# Redesigning a nanobody against a ribonuclease P protein, one round at a time

The target is the ribonuclease P protein component from an unclassified member of the Bacillota; the sequence below may be only one domain of it. This protein partners the RNA that trims the leading end of precursor tRNAs. Everything here, structures and outcomes alike, is computed rather than measured in the laboratory.

Target sequence: MKKYETIKEHKKFDYIIHKCPYKKSNSFIIYNKESDFNYPRFGIAVSKKLGNAVTRNRAKRVVRELIHNNKKLFKNNKDYIIIIKKGLLDLSYKELTDELIKTLR

The site poses a mixed chemical problem. Greasy target residues (F13, I17, V46, I83) lie close to tyrosines (Y22, Y31) and several lysines (K23, K24, K49, K85). A binder has to cover the first group without leaving the charges of the last unanswered.

The binder is a nanobody, numbered sequentially along its chain rather than by an antibody scheme.

Starting binder sequence: QVQLVESGGGLVQAGGSLRLSCAASGFTGDNPIIAWYRQAPGKEREWVAAIILEVGITRYADSVKGRFTISRDNAKNTVYLQMNSLKPEDTAVYYCNVLDRYEGGGQKEYWGQGTQVTVSA

Folding the sequences together gives this model.
């Protein structure tokens, strides 16, 4: 995930989780909002209750790889916030990929 | 029916602490967010903090980060705002807000009546 694809504005992050549509699975809550950028942008969040810092950082790394390898599932002119749920920890990368595809279709 | 009752406001000296409570029940969405907002006299209502109930993720406005903590007691259906190191600039009416959200669309927003917080020099 490139730096220009990262949502940097805290106010925009908070707006999206409050006002924008979302889809849920056992591993993700995925919000989306229209944007003026001709590429998708991403924010990734995880609660401290998910686990220790090593676990949380690994979970974020997995989601960044999911986004990178499945970029075509995400539309241009959209901002996405992906919240990691505990269910992510129980799935293989292949299972997470299948779940991501199903959540976004 | 959704019910929201705030409490815990009052008068406190600068540097002091207060804990606000929001007793919130009756919402049926699958992704509710509970938030605190505040409004000082002559100013627009501003967002302060939020908690995404399902996952426990908390977010804060820059002006309160490090001083305020939002938390939830699941057993009591109560969300708290712990306010430390209070400043005169924190003087406002504080409102609890529930955004009761549903996958597939639809949401309902509910506001409490507000509780006054006054911070004196």
């Amino acid at each position: 995930m490139k730096k220009y694809e990262t949502i940097k504005e805290h106010k925009k992050f908070d707006y999206i989780i409050h006002k924008c549509p979302y889809k849920k699975s056992n591993s993700f809550i995925i919000y989306n909002k229209e944007s003026d950028f001709n590429y998708p942008r991403f924010g990734i969040a995880v609660s401290k209750k998910l686990g220790n810092a090593v676990t949380r950082n690994r979970a974020k790394r997995v989601v960044r790889e999911l986004i990178h390898n499945n970029k075509k599932l995400f539309k241009n002119n959209k901002d996405y916030i992906i919240i990691i749920k505990k269910g992510l920890l129980d799935l293989s990368y292949k299972e997470l990929t299948d779940e991501l595809i199903k959540t976004l279709r | 029916q959704v019910q929201l009752v705030e409490s815990g406001g009052g008068l406190v000296q600068a540097g002091g602490s207060l804990r606000l409570s929001c007793a919130a029940s009756g919402f049926t969405g699958d992704n509710p967010i509970i938030a605190w907002y505040r409004q000082a006299p002559g100013k627009e209502r501003e967002w302060v903090a939020a908690i995404i109930l399902e996952v426990g993720i908390t977010r804060y406005a820059d002006s309160v980060k490090g001083r305020f903590t939002i938390s939830r007691d699941n057993a009591k259906n109560t969300v708290y705002l712990q306010m430390n190191s209070l400043k005169p600039e924190d003087t406002a009416v504080y409102y609890c807000n529930v955004l009761d959200r549903y996958e597939g669309g639809g949401q309902k927003e509910y506001w409490g009546q507000g509780t006054q917080v006054t911070v004196s020099a």

In the starting model, the binder's CDR1 meets the target's Y22, K24 and Y31, CDR2 spans the greasy patch and nearby lysines, and CDR3 runs along Y22. Each round alters the current lead, and a variant replaces that lead only if it is predicted to bind better.

Round 1. The substitution is E54R, in CDR2 of the binder. This variant is expected to be a far weaker binder, so the starting design remains the current lead. E54 forms salt bridges with the target's K24 and K85 and also rests against K85. The model does not place R54 reliably. A likely reason for the drop is charge: arginine is positive, like the two lysines that glutamate had been pairing with.

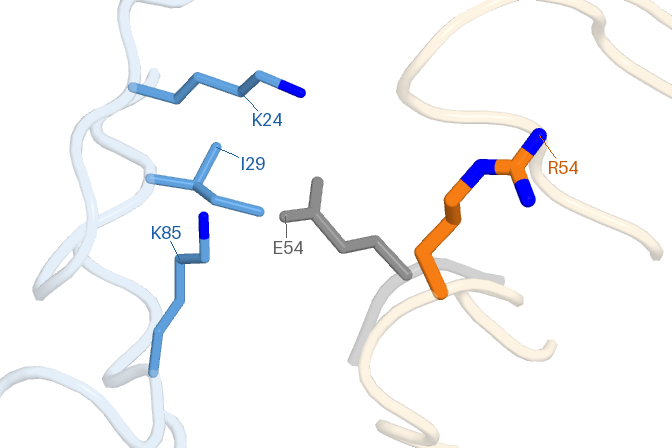
Close-up of E54R, with the old side chain in gray, the new one in orange and the target's K24, I29 and K85 in blue. In every panel, a dashed line is a polar contact in that particular model; only those that persist from model to model count as bonds in the text.

Round 2. The substitution is I57P, also in CDR2. It underperforms the current lead in silico, and the lead is unchanged. I57 sits against the target's A45, V46, S47 and I83, a largely greasy surface. No dependable position emerges for P57, so its new contacts cannot be read. Proline is smaller than isoleucine, and perhaps it fills this patch less well.

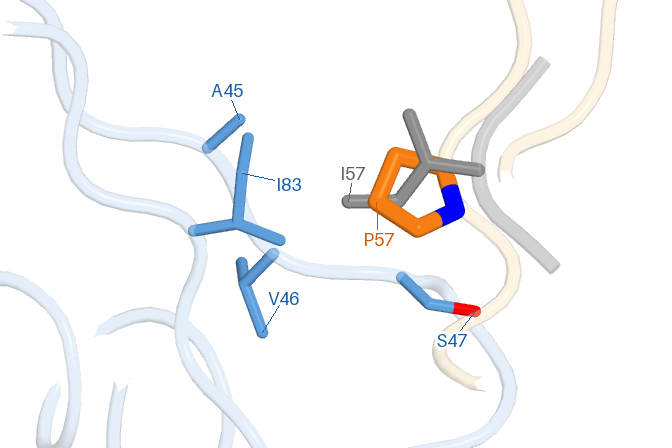
Close-up of I57P, with the target's A45, V46, S47 and I83.

Round 3. Two substitutions are made together: I33L in CDR1 and E54W in CDR2. The pair is expected to be a far weaker binder, and the starting design stays in the lead. I33 touches the target's I17 and H18, while E54 holds its salt bridges to K24 and K85. Neither new side chain is placed with confidence. Tryptophan has no negative charge to offer the lysines, which may contribute, but the two effects cannot be separated here.

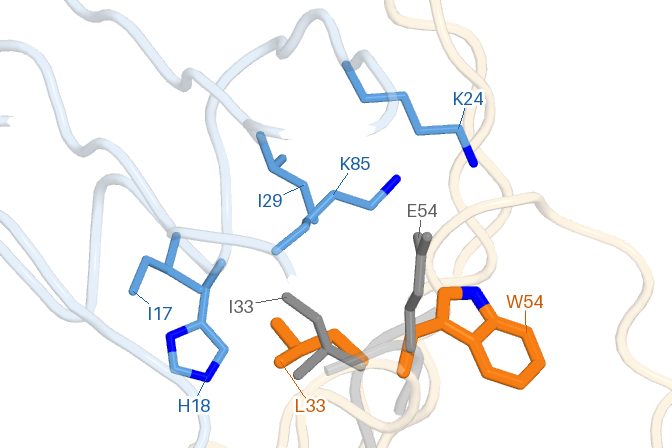
Close-up of I33L and E54W, with the target's I17, H18, K24, I29 and K85.

Round 4. Two substitutions arrive together again: N31K in CDR1 and G56D in CDR2. In silico the variant underperforms by a wide margin, and the lead does not move. N31 lies against the target's Y22 and hydrogen-bonds to Y31; G56 makes only slight contact with S47. The modelled positions of K31 and D56 are both uncertain. One possibility is that K31 adds positive charge near the target's K24, but this round does not show which change does the harm.

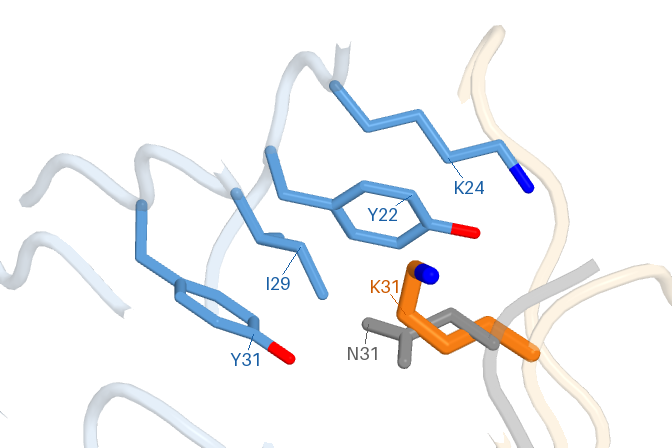
Close-up of N31K, with the target's Y22, K24, I29 and Y31.

Round 5. The substitution is I57F, in CDR2. It outperforms the current lead in silico and becomes the new lead. I57 touches the target's A45, V46, S47 and I83. F57 keeps A45, V46 and I83, gives up S47 and reaches F13. The larger, aromatic side chain probably covers more of the greasy surface, and it gains an aromatic neighbor in F13.

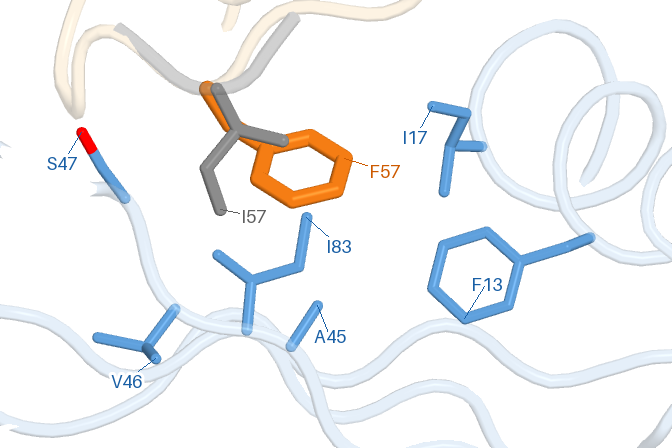
Close-up of I57F, with the target's F13, I17, A45, V46, S47 and I83.

Round 6. The substitution is R101K, in CDR3. The variant is expected to be a weaker binder, so the lead carrying F57 stands. The side chain of R101 hydrogen-bonds to the backbone of the target's I17 and C20; that of K101 bonds to the backbone of H18 and C20 instead. Contact with Y22 survives, as does the backbone hydrogen bond to it, though the binder's Y102 loses its own backbone bond to Y22. Both side chains are positive, so charge alone does not explain the result; arginine's greater capacity for hydrogen bonding may matter.

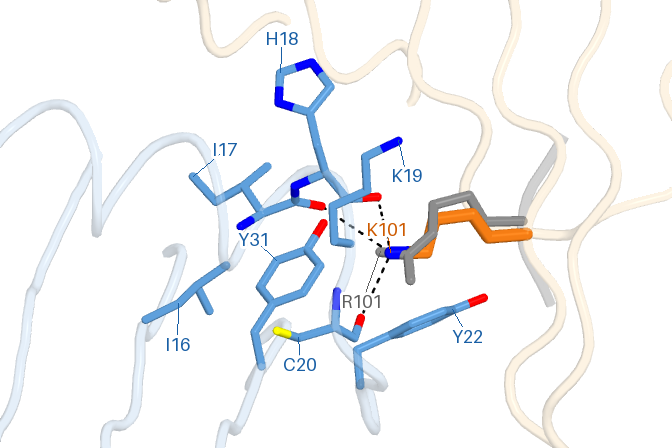
Close-up of R101K, with the target's I16, I17, H18, K19, C20, Y22 and Y31.

Round 7. Two substitutions are paired: D30P in CDR1 and A50V in CDR2. Together they are expected to give a far weaker binder, and the current lead is kept. D30 hydrogen-bonds to the target's Y22 and, through its backbone, to K24, whereas A50 only grazes H18. Neither replacement has a trustworthy position. Proline cannot supply aspartate's negative charge beside K24, a plausible part of the loss, but A50V is not ruled out as a cause.

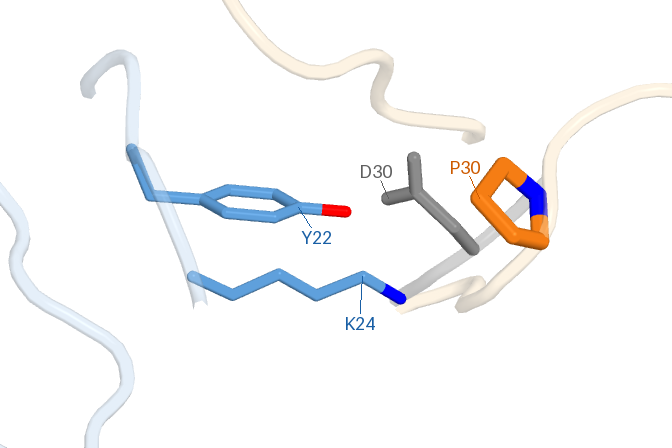
Close-up of D30P, with the target's Y22 and K24.

Round 8. The substitution is G56P, in CDR2. It performs about as well as the current lead in silico, so the lead is not replaced. The backbone hydrogen bond from position 56 to the target's S47 is present before and after. Nearby, E54 gains contact with K85, while V55 loses a backbone hydrogen bond to S47. These small shifts may simply offset each other.

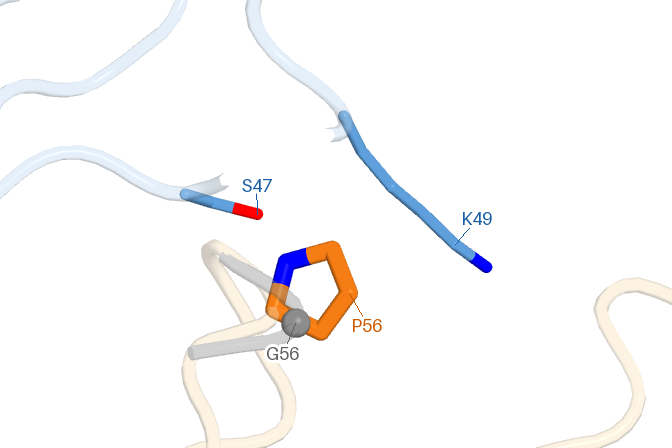
Close-up of G56P, with the target's S47 and K49.

Round 9. The substitution is G56D, in CDR2. It outperforms the current lead in silico and takes its place, so the lead now carries D56 and F57. The backbone hydrogen bond to the target's S47 is retained, and the new side chain adds a salt bridge and close contact with K49. Opposite charges offer a natural explanation. The same substitution was present in round 4, which makes N31K the likelier culprit there, although the lead was different then.

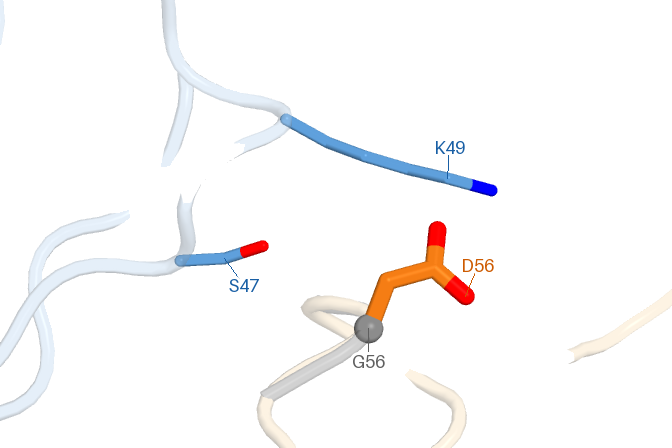
Close-up of G56D, with the target's S47 and K49.

Round 10. The substitution is F57H, in CDR2. The result is expected to be a far weaker binder, and F57 stays in the lead. F57 lies firmly against the target's A45, V46 and I83; H57 is near the same three residues but touches them only lightly. Histidine is aromatic too, but smaller and more polar than phenylalanine, which probably suits this greasy patch less well.

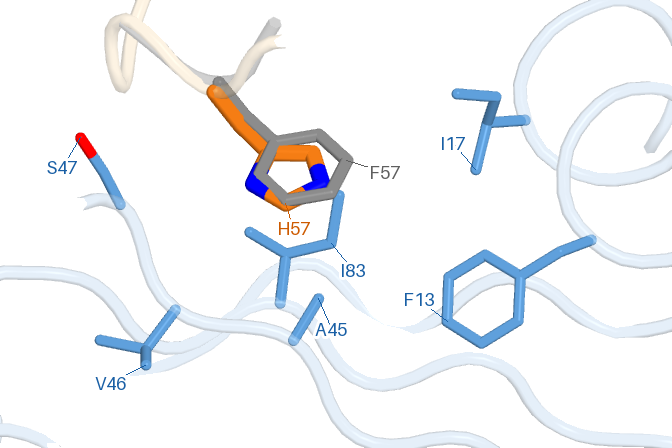
Close-up of F57H, with the target's F13, I17, A45, V46, S47 and I83.

Round 11. Two substitutions are made at once in CDR1: N31L and I33V. The pair outperforms the current lead in silico and is carried forward along with D56 and F57. N31 touches the target's Y22 and hydrogen-bonds to Y31; L31 gives up that bond but covers Y22, I29 and Y31. Meanwhile I33, which rests on I17 and H18, becomes V33, with only faint contact to I17. Elsewhere, the binder's R59 exchanges its salt bridge with D14 for contact with F13, and Y102 loses a backbone hydrogen bond to Y22. The broader greasy contact of L31 may account for the gain, but the pair leaves this unproven.

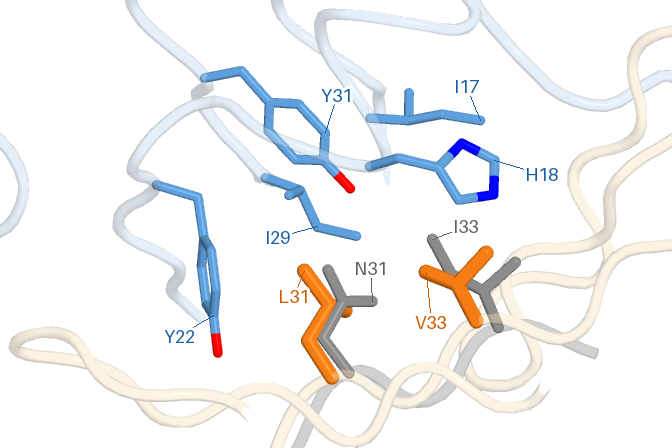
Close-up of N31L and I33V, with the target's I17, H18, Y22, I29 and Y31.

Round 12. Two CDR2 substitutions come together: E54G and D56N. The variant is expected to be a weaker binder, and the lead stays as it is. E54 has salt bridges to the target's K24 and K85; G54 has no lasting contact at all. D56 lies against K49, a contact N56 loses while keeping the backbone hydrogen bond to S47. Both changes remove negative charge near lysines, a likely reason for the decline, though their shares are unknown.

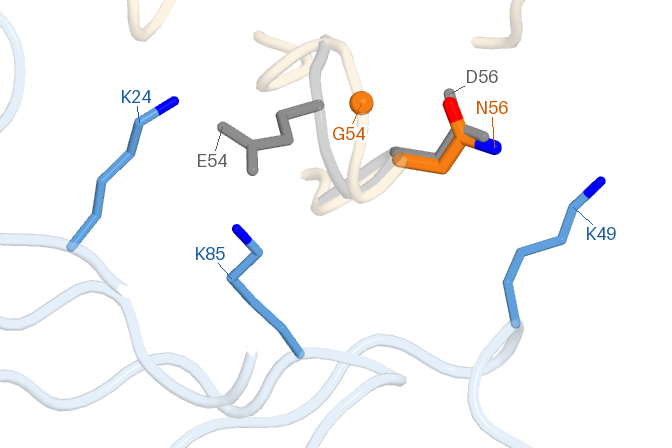
Close-up of E54G and D56N, with the target's K24, K49 and K85.

Round 13. The substitution is A50P, in CDR2. In silico it is level with the current lead, which therefore remains. A50 hardly meets the target's I17, while P50 sits against both F13 and I17. The added contact brings no predicted benefit, and the model does not show why.

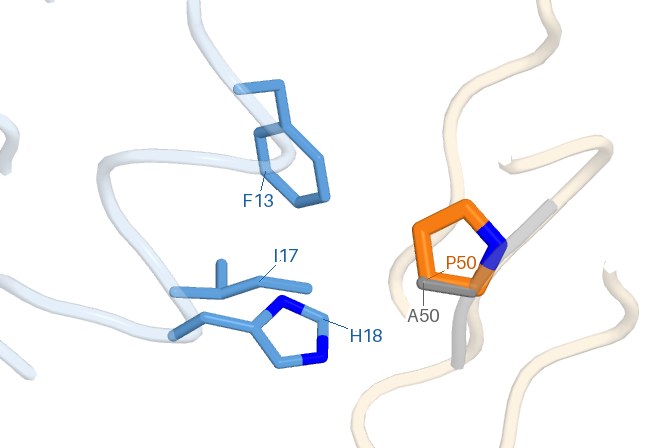
Close-up of A50P, with the target's F13, I17 and H18.

Round 14. The substitution is L31V, in CDR1. It underperforms the current lead in silico, so L31 is retained. L31 touches the target's Y22, I29 and Y31; V31 reaches only Y22. The binder's Y102 regains its backbone hydrogen bond to Y22, evidently without making up the difference. Valine is greasy but smaller, which probably explains the lost reach.

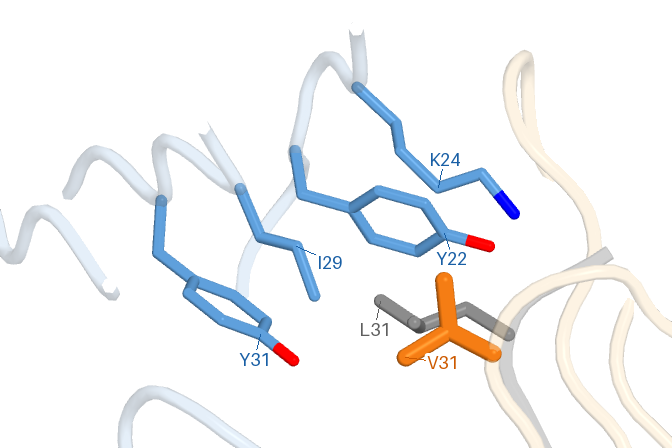
Close-up of L31V, with the target's Y22, K24, I29 and Y31.

Round 15. The substitution is R59S, in CDR2. The variant is expected to bind about as well as the current lead, and the lead holds. R59 touches the target's F13, and so does S59, despite being smaller and uncharged. Y102 also recovers its backbone hydrogen bond to Y22. With the salt bridge to D14 already gone from the lead, arginine's charge may have little left to do here.

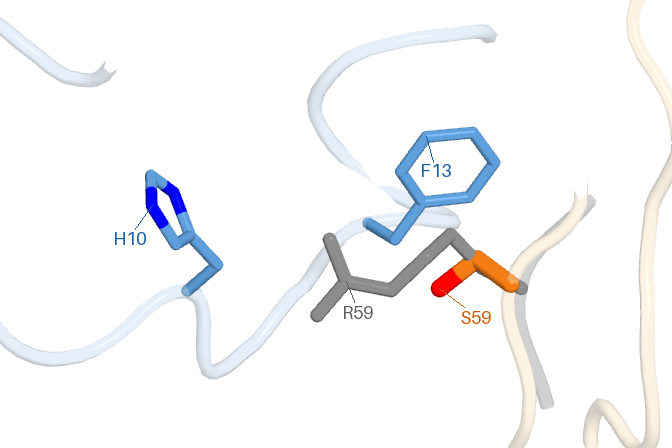
Close-up of R59S, with the target's H10 and F13.

Round 16. The substitution is V55Y, in CDR2. It is expected to be a far weaker binder, leaving the lead unchanged. Both V55 and Y55 touch the target's I29 and K85. The binder's D56 loses its backbone hydrogen bond to S47, while Y102 gains one to Y22. These contacts do not account for so large a drop; tyrosine's bulk is a possible cause.

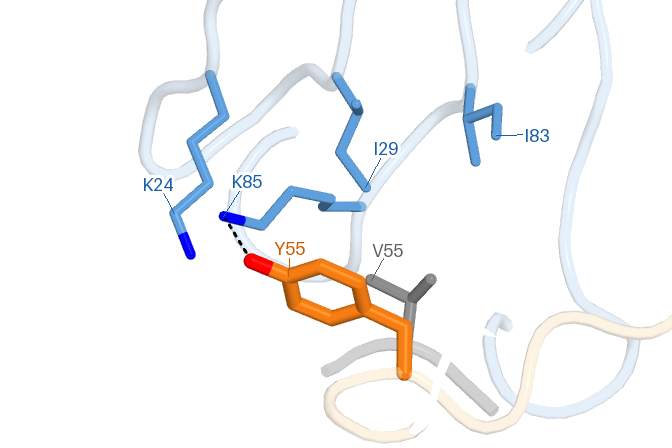
Close-up of V55Y, with the target's K24, I29, I83 and K85.

Round 17. The substitution is V55D, in CDR2. It comes out roughly equal to the current lead in silico and does not displace it. D55 keeps contact with the target's K85, loses I29 and hydrogen-bonds to the backbone of K86. D56 again loses its backbone bond to S47, so that loss alone is unlikely to explain round 16. Aspartate is close to valine in size, and its new polar contact may offset the greasy one it gives up.

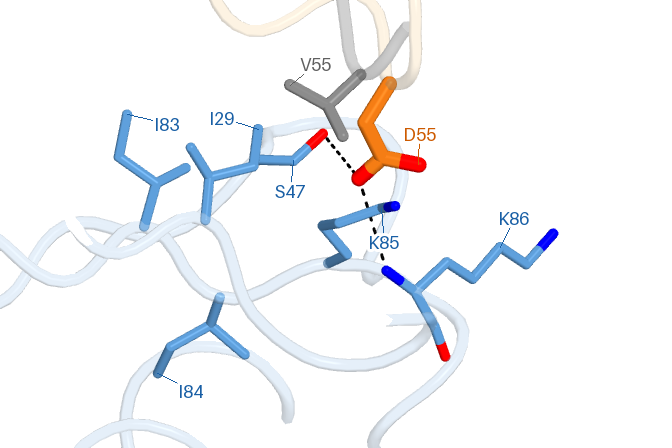
Close-up of V55D, with the target's I29, S47, I83, I84, K85 and K86.

Round 18. The substitution is I52L, in CDR2. Its predicted binding is about the same as the current lead's, and the lead stays. Both side chains make only slight contact with the target's I29, Y31 and I83. D30 gains a salt bridge with K24, while R101 loses its backbone hydrogen bond to Y22. Isoleucine and leucine are equally large and similarly greasy, in keeping with the small effect.

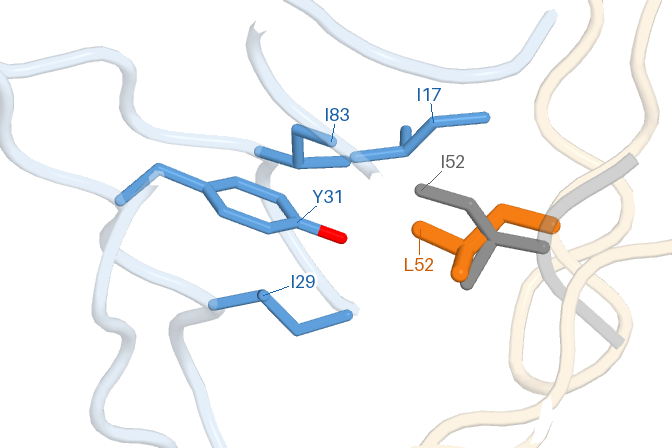
Close-up of I52L, with the target's I17, I29, Y31 and I83.

The overall best design is therefore the lead from round 11, carrying N31L, I33V, G56D and I57F. It is expected to be a much stronger binder than the starting design, though its modelled interface is only moderately confident.

Final binder sequence: QVQLVESGGGLVQAGGSLRLSCAASGFTGDLPVIAWYRQAPGKEREWVAAIILEVDFTRYADSVKGRFTISRDNAKNTVYLQMNSLKPEDTAVYYCNVLDRYEGGGQKEYWGQGTQVTVSA

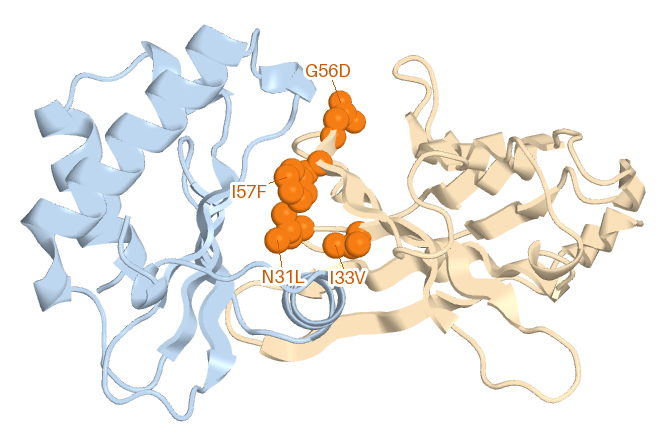
The whole final complex, with the target in pale blue, the binder in pale orange and the side chains that differ from the start as orange spheres.

What does this target want from a binder? The predictions favor a large, greasy aromatic at position 57, against the target's A45, V46 and I83: phenylalanine improves on isoleucine, while proline falls short of isoleucine and histidine far short of phenylalanine. At position 31 they favor leucine, which spans Y22, I29 and Y31. Valine is worse there on its own, although leucine's original gain came together with I33V, whose own effect remains unknown.

Negative charge suits the lysines. E54 answers K24 and K85, and reversing its charge is predicted to be very costly; its other replacements were tested only in pairs. D56 adds a partner for K49 and improves on glycine, whereas proline there merely matches glycine. D30 also faces K24, but its one replacement came alongside another change. At position 101, arginine is favored over lysine.

Other positions look more forgiving. Proline at 50, leucine at 52 and serine at 59 change little, and position 55 accepts valine or aspartate but not tyrosine. W47, L99 and E103 also touch the target in the final model, but they were never varied, so their importance is untested.

The predictions advise against placing positive charge opposite K24 and K85, polar or undersized side chains against the greasy patch, and extra bulk at position 55.